# Substitutions in a minibinder against a Cyanovirin-N domain-containing protein

The binder covers a surface of β-strands and adjoining loops on its target, a Cyanovirin-N domain-containing protein. This surface mixes nonpolar patches with polar and charged side chains. The 69-residue minibinder meets it mainly through the second and third of its three helices.

Target sequence: MKVRNLAPLAAAIAPSLACLHSAGSVLFPSSGPVLQTAYIVDDGRSVCDSGRGHWVEGSQWRISCIGGYGMRIATDGVDVWYDTPHGSFRWQHTGGRSDSAFAWDNWKFC

Starting binder: NNNFYAFALQATGRGRRMTRRFKKDMMEAMRELMKIMRRDMKSGKRPASRERRKFFRLVMRQYRRMMRA

Co-folded model of the target and the binder:
């Protein structure tokens, strides 16, 4: 069976526009967790990025986002809360881990 | 907020100083982070994207700056 109806569309659109990409890392020095970086690219648009700013709210990292968006991460980097104009979402980051660092590089809704 | 939330500082240390212990801990943690990221990029399960390579280069740059602090 030919897949020509799907292949051109997938090649032109799907890889960069259909997925939410969440990436970043947390470091665990003895003094407590330190966020090294965190960002979300949603449908190819950079919507949240810790380089624009981040701070602590309660027991979570709050990440700076464009208007209408919000992002919080548990201080260990695992639980994430993401708010958009279209809905709110929660998931858990997965990735490589040691005693002193955790890095995630996850795609959602793909 | 009793946890120490620290950011990597430039070698000059303007305004706020890292303790020797904190710098050591952070340098060790960043070495482990780079190991994790290198392993992930070499796994072959998914080719390293341009964004992933940029992220790794940022981490290496921050590590080198902290080493000079």
């Amino acid at each position: 069976m030919k897949v020509r109806n799907l292949a051109p569309l997938a090649a032109a659109i799907a890889p960069s526009l259909a997925c939410l990409h969440s990436a970043g890392s947390v470091l665990f020095p003895s003094s407590g967790p330190v966020l090294q970086t965190a960002y979300i690219v949603d449908d190819g648009r950079s919507v949240c990025d810790s380089g624009r700013g981040h701070w602590v709210e309660g027991s979570q990292w709050r990440i700076s986002c464009i208007g209408g968006y919000g992002m919080r991460i548990a201080t260990d980097g695992v639980d994430v809360w993401y708010d958009t104009p279209h809905g709110s979402f929660r998931w858990q980051h997965t990735g490589g881990r040691s005693d002193s660092a955790f890095a995630w590089d996850n795609w959602k809704f793909c | 907020n009793n946890n120490f939330y620290a950011f990597a500082l430039q070698a000059t240390g303007r305004g706020r100083r890292m303790t020797r212990r904190f710098k050591k801990d952070m340098m060790e943690a960043m070495r482990e982070l780079m190991k994790i990221m290198r392993r992930d990029m070499k796994s072959g399960k998914r080719p390293a994207s341009r964004e992933r390579r940029k992220f790794f280069r940022l981490v290496m740059r921050q590590y080198r700056r902290m080493m000079r602090a």

All structures and effects described here are computed rather than measured in the laboratory. Each candidate carries two binder substitutions and is compared with the reference, the best design so far, which is initially the starting binder.

## 1. L33N and E51F

Binder Leu33, in helix 2, rests against target Ser25, Leu27 and Gln36, while Glu51, in helix 3, grazes target Tyr39. In summary, the prediction is a large setback. The candidate cannot be placed reliably on the target. Polar asparagine may be a poor partner for target Leu27, although E51F could also contribute.

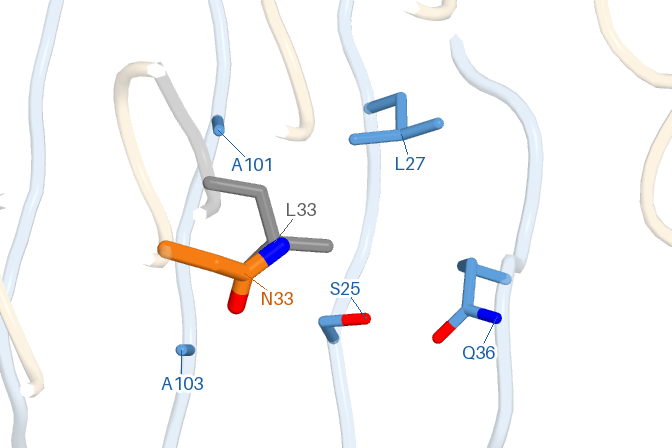
L33N overlaid on the reference pose near target Ser25, Leu27 and Gln36, with the old side chain gray, the new one orange and target residues blue. In every panel, a dashed line is a polar contact in that particular model; the discussion ignores those that don't recur across predictions.

## 2. Y5D and R46E

Neither binder Tyr5, in helix 1, nor Arg46, in a loop, touches the target consistently. With these substitutions, the binder is predicted to bind far less tightly. Its position becomes uncertain, which the contacts do not explain.

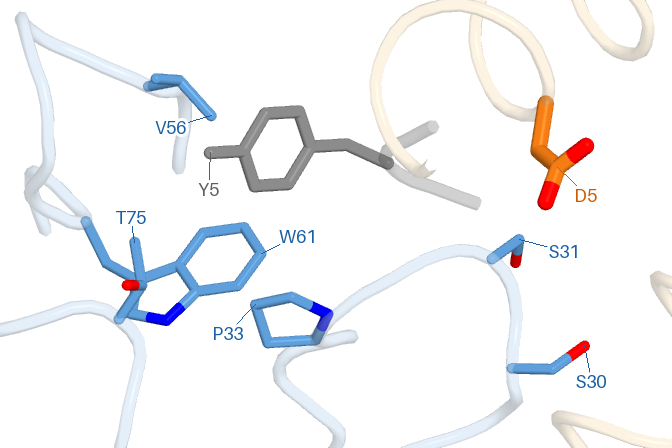
Y5D overlaid on the reference pose, with target Ser30, Pro33 and Trp61.

## 3. R21Q and F55D

Binder Arg21, in helix 2, brushes target Ser30, and Phe55, in helix 3, lies against target Gly24 and Thr37. In this variant, the binder's predicted hold is stronger, and both substitutions enter the reference. Gln21 makes no persistent contact, whereas Asp55 touches and hydrogen-bonds to target Tyr39. A carboxylate plausibly suits this hydroxyl-bearing patch better than a phenyl ring does, but its effect cannot be separated from that of R21Q.

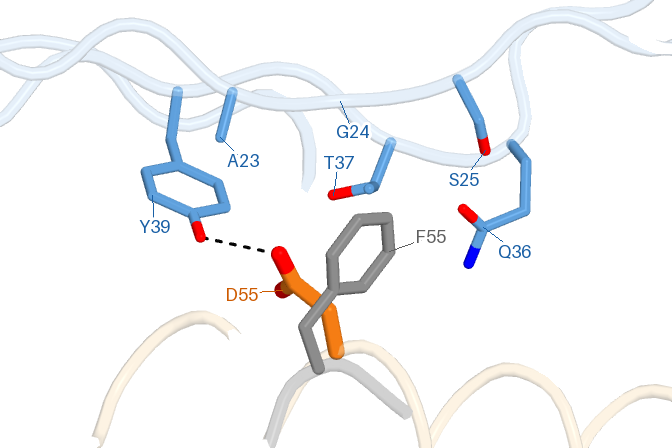
F55D with target Gly24, Thr37 and Tyr39.

## 4. D25E and L33K

In binder helix 2, Asp25 contacts target Pro29 and hydrogen-bonds to Ser30, while Leu33 covers target Ser25, Leu27 and Gln36. The variant's computed binding falls far short of the reference. No dependable binding mode emerges. As with asparagine, a polar group at position 33 may disrupt nonpolar packing, and lysine's charge would be costly to bury.

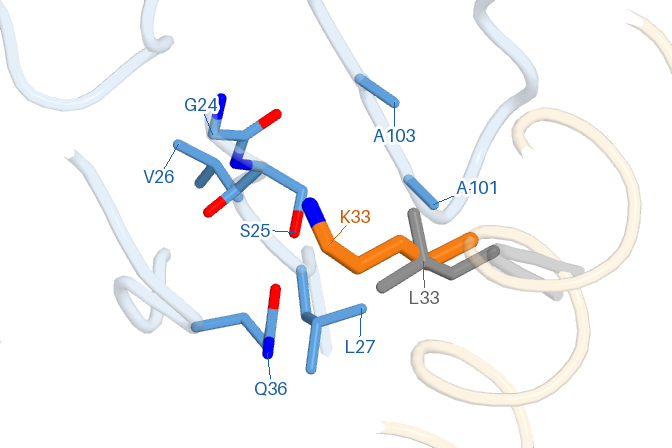
L33K overlaid on the reference pose near target Ser25, Leu27 and Gln36.

## 5. A6R and E32L

Binder Ala6, in helix 1, has no regular partner, and Glu32, in helix 2, only skims target Ser98 and Ser100. According to the prediction, the pair makes the binder much worse at holding the target. The binder docks differently, with Arg6 forming a salt bridge to target Asp49 and Leu32 meeting target Gly96, Arg97 and Ala101. Binder Ile36 occupies that patch in the reference, so the new contacts may come at the expense of a better arrangement.

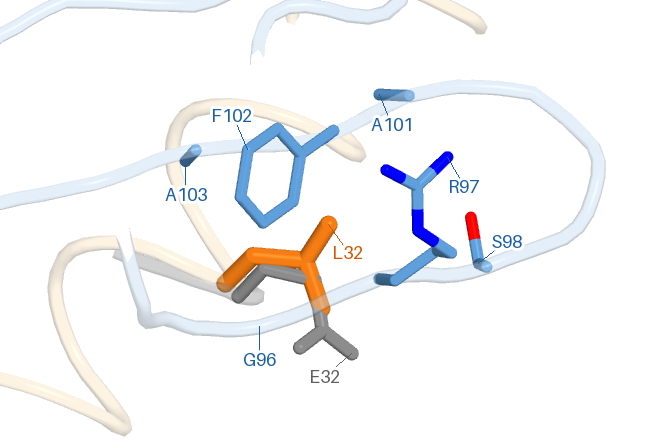
E32L near target Gly96, Arg97 and Ala101, with the reference binder overlaid on the candidate's pose.

## 6. A29V and S49D

Binder Ala29, in helix 2, sits against target Leu27 and Ser100, and binder loop residue Ser49 grazes target His21. Once these substitutions are introduced, predicted binding becomes much weaker. Val29 also reaches target Pro29, Asp49 has no lasting contact, and the pose changes. Branched valine may be too bulky where the helix approaches the target, though S49D may share responsibility.

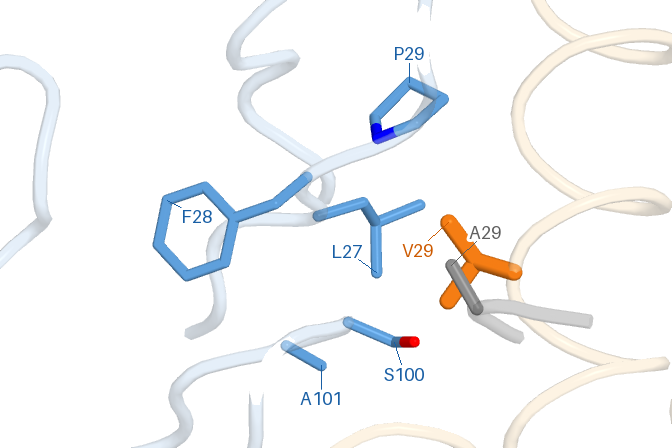
A29V with target Leu27, Pro29 and Ser100.

## 7. E51Y and R52F

In binder helix 3, Glu51 lies against target Tyr39, while Arg52 forms a salt bridge with target Asp105 and a hydrogen bond to the Trp104 backbone. The predicted result is a setback. Tyr51 contacts target His21, Tyr39 and Val41, with a backbone hydrogen bond to Tyr39, and Phe52 covers target Ala103 through Asp105. This aromatic packing may not repay the loss of arginine's polar bonds and the rearranged helix 2 contacts, where binder Asp25 releases the target Ser30 backbone.

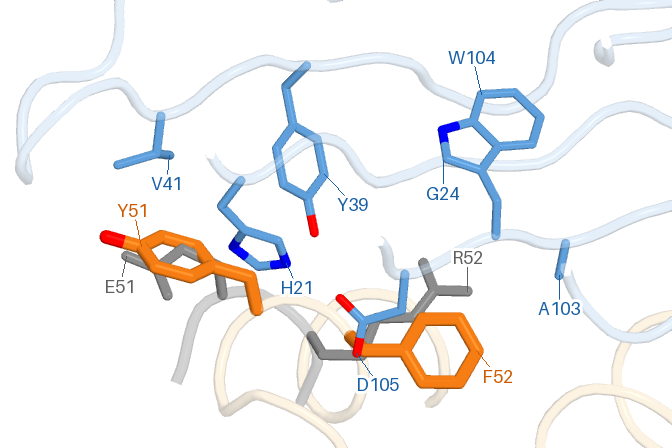
E51Y and R52F with target His21, Tyr39, Trp104 and Asp105.

## 8. I36L and R46V

Binder Ile36, in helix 2, fits against target Gly96, Arg97 and Ala101, and in the current reference binder Arg46 leans on target Trp107. With this pair, the binder is expected to bind far less tightly. It adopts another pose, with Leu36 on target Pro29 and Val34, and Val46 on target Ser30. Isoleucine's shape, arginine's contact with tryptophan, or both may help fix the original orientation.

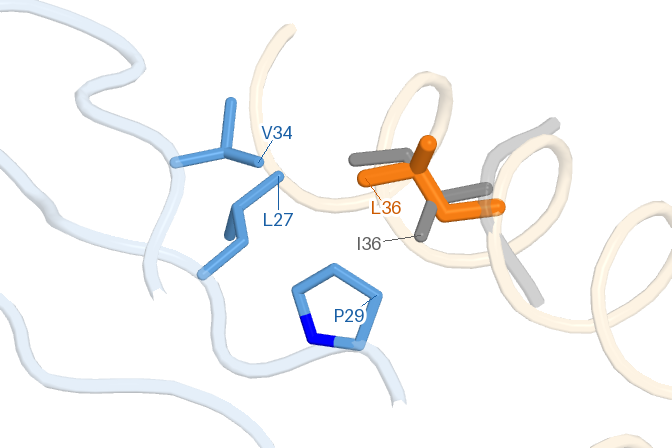
I36L near target Leu27, Pro29 and Val34, with the reference binder overlaid on the candidate's pose.

## 9. A29L and L58M

Binder Ala29 faces target Leu27 and Ser100, while Leu58, in helix 3, just reaches target Gln36. In this variant, the modelled hold is much weaker. Leu29 contacts target Phe28, Pro29 and Ser100, and Met58 finds no stable partner. The binder shifts, and its Phe22 and Asp25 lose contact with target Pro29. Like the valine candidate, this suggests limited room at position 29.

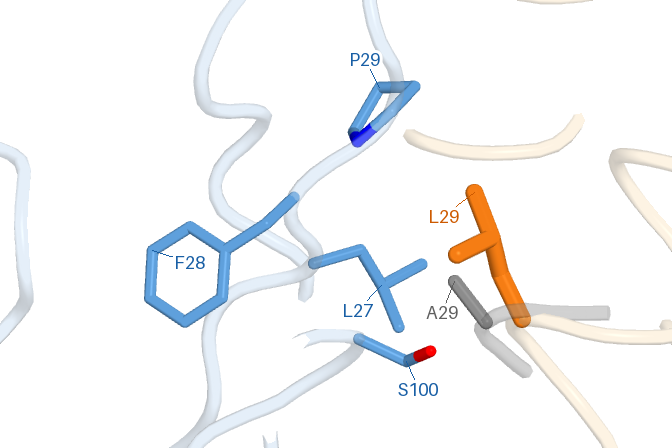
A29L with target Leu27, Phe28, Pro29 and Ser100.

## 10. D25S and M26Q

Binder Asp25 hydrogen-bonds to target Ser30, and its helix neighbor Met26 lies across target Leu27, Pro29 and Val34. In predicted binding, the variant underperforms the reference by a wide margin. It has no well-defined placement. Serine may be too short to keep aspartate's bonds, and glutamine's amide probably suits the nonpolar patch poorly.

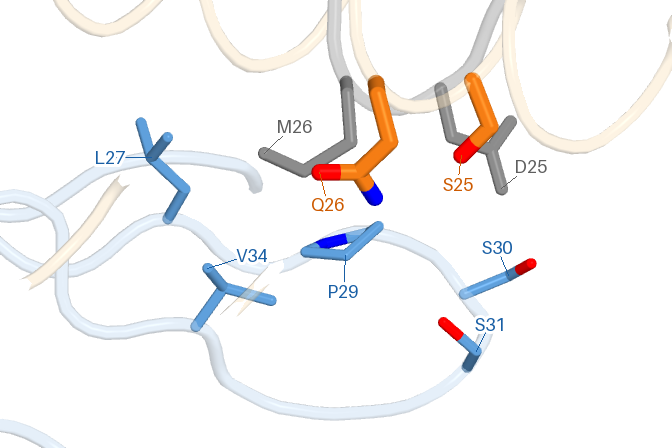
D25S and M26Q overlaid on the reference pose near target Leu27, Pro29, Ser30 and Val34.

## 11. A6S and V59T

Binder Ala6 lacks a consistent contact, and Val59, in helix 3, lightly touches target Gln36. According to the prediction, the pair makes the binder better at holding the target, and both are carried forward. Neither new residue gains contacts. Instead, binder Glu51 reaches target Val41, and binder Asp55 settles against target Thr37, moving its hydrogen bond there from Tyr39. A subtle reseating of helix 3 may explain the gain, but neither substitution is tested alone.

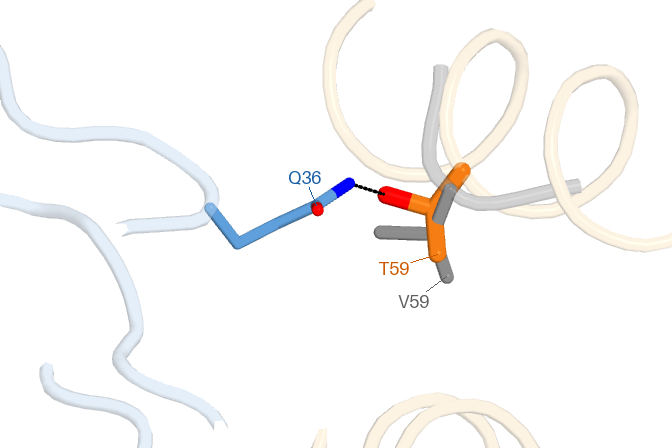
V59T with target Gln36.

## 12. F7M and E28D

Binder Phe7, in helix 1, now rests on target Val34, and Glu28, in helix 2, brushes target Ser100. Once the pair is introduced, predicted binding is neither appreciably tighter nor weaker, and the reference is retained. Met7 has no persistent contact, and Asp28 remains marginal. The contact with target Val34 made by Phe7 therefore seems dispensable here.

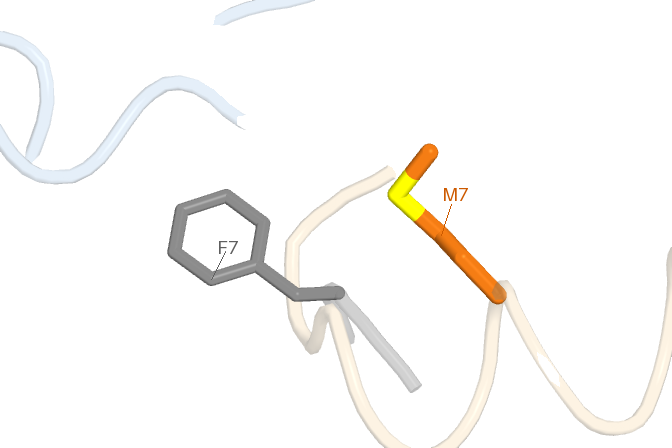
F7M, with the reference binder overlaid on the candidate's pose and no target residue close enough to draw.

## 13. F7Q and E28Y

The substitutions again replace binder Phe7, against target Val34, and binder Glu28, at the edge of target Ser100. Overall, the prediction is a setback. Gln7 hydrogen-bonds to target His54, Tyr28 presses on target Ser100, and binder Asn3 and Phe4 gain contacts. However, binder Asp55 loses both its packing and its hydrogen bond with target Thr37, which may outweigh those additions.

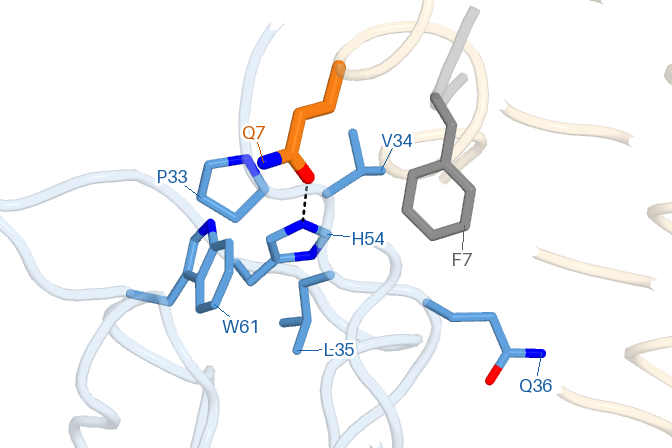
F7Q with target Val34, Gln36 and His54.

## 14. D25E and R52M

Binder Asp25 hydrogen-bonds to target Ser30, and binder Arg52 pairs with target Asp105. With these substitutions, the binder is predicted to bind about as tightly, so the reference stands. Glu25 preserves the hydrogen bonds, and Met52 touches Asp105 without a salt bridge. Binder Ser49 gains a hydrogen bond to Asp105, possibly compensating. The tolerance of D25E here points toward L33K as the likelier problem in candidate 4.

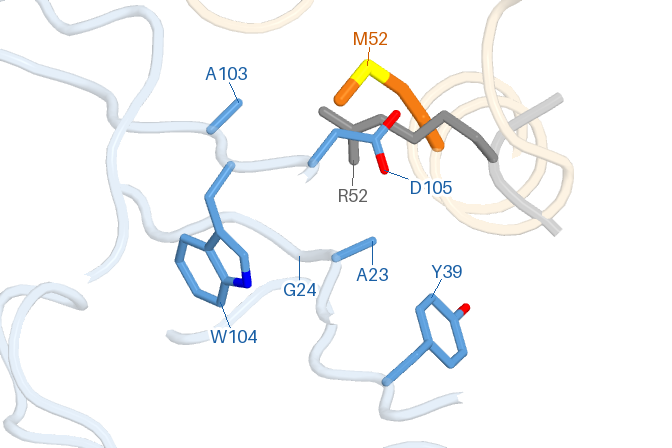
R52M with target Tyr39, Trp104 and Asp105.

## 15. I36K and D55E

Binder Ile36 covers target Gly96, Arg97 and Ala101, while binder Asp55 hydrogen-bonds to target Thr37 and touches Tyr39. In this variant, the predicted hold is far weaker. No reliable pose is found. Lysine may be repelled by target Arg97, and the longer glutamate may misplace its carboxylate relative to Thr37.

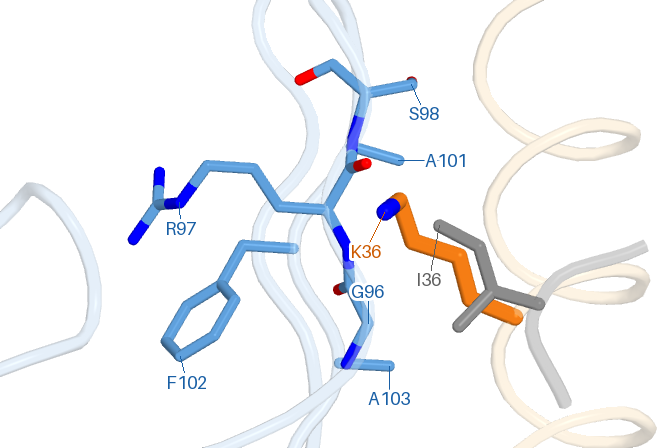
I36K overlaid on the reference pose near target Gly96, Arg97 and Ala101.

## 16. N1T and S49F

The binder's terminal Asn1 has no regular contact, and its Ser49 skims target His21. The variant's computed binding falls well below the reference. Neither new residue engages the target consistently. Binder Glu51 leaves target Tyr39 and Val41 for His21, and binder Pro47 replaces Arg46 against target Trp107. Bulky phenylalanine may distort the loop leading into helix 3, although the evidence is indirect.

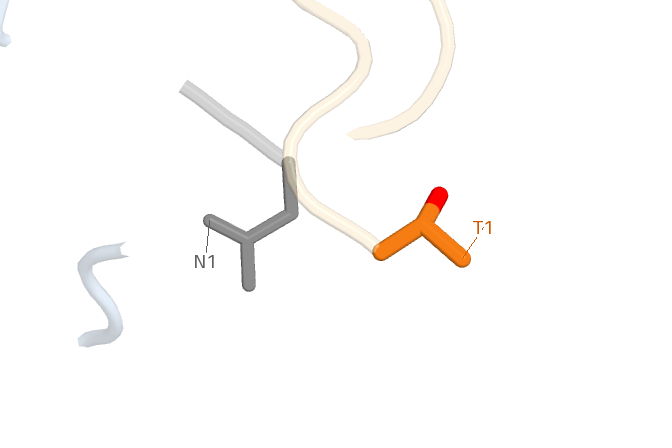
N1T, with the reference binder overlaid on the candidate's pose and no target residue within drawing range.

## 17. F7V and A29L

Binder Phe7 contacts target Val34, and binder Ala29 sits against target Leu27 and Ser100. According to the prediction, the pair makes the binder much worse at holding the target. Its placement is unresolved. Crowding at position 29 is a plausible cause, since every candidate that enlarges it fares badly, though none isolates that change.

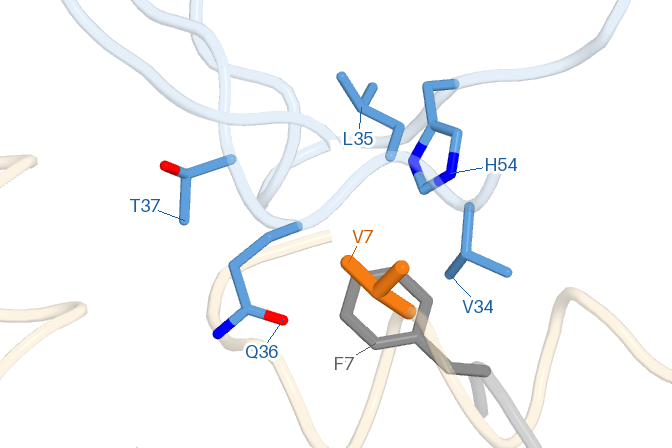
F7V overlaid on the reference pose near target Val34, Gln36 and His54.

## The final design and what the target favors

The best design is candidate 11, which carries A6S, R21Q, F55D and V59T. It is predicted to bind far better than the starting binder, and its interface is modelled with confidence.

Final binder: NNNFYSFALQATGRGRRMTRQFKKDMMEAMRELMKIMRRDMKSGKRPASRERRKDFRLTMRQYRRMMRA

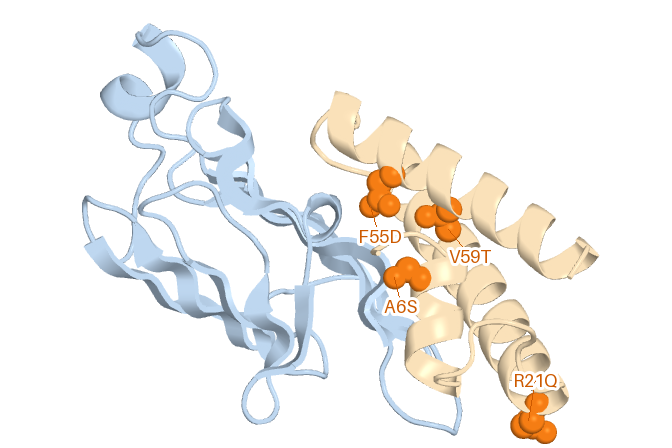
The final complex, with the target pale blue, the binder pale orange and side chains that differ from the start shown as orange spheres.

Because substitutions come in pairs, preferences at single positions remain inferences. The predictions favor a nonpolar face on binder helix 2, with Phe22 and Met26 around target Pro29, a small Ala29 and an aliphatic Leu33 against target Leu27, and Ile36 on target Gly96, Arg97 and Ala101. Beside this face, either aspartate or glutamate at binder position 25 can hydrogen-bond to target Ser30.

On helix 3, the predictions favor polar side chains: Asp55 at target Thr37 and Tyr39, Glu51 along target Tyr39 and Val41, and the untested Gln62 bonded to target Gln36. Binder position 52 accommodates flexible arginine or methionine against target Asp105.

The predictions disfavor candidates that enlarge binder position 29, put polar or charged groups at 26, 33 or 36, make both 51 and 52 aromatic, or replace loop residues Arg46 or Ser49. Extra contacts bring no predicted benefit when the binder must leave its pose to make them.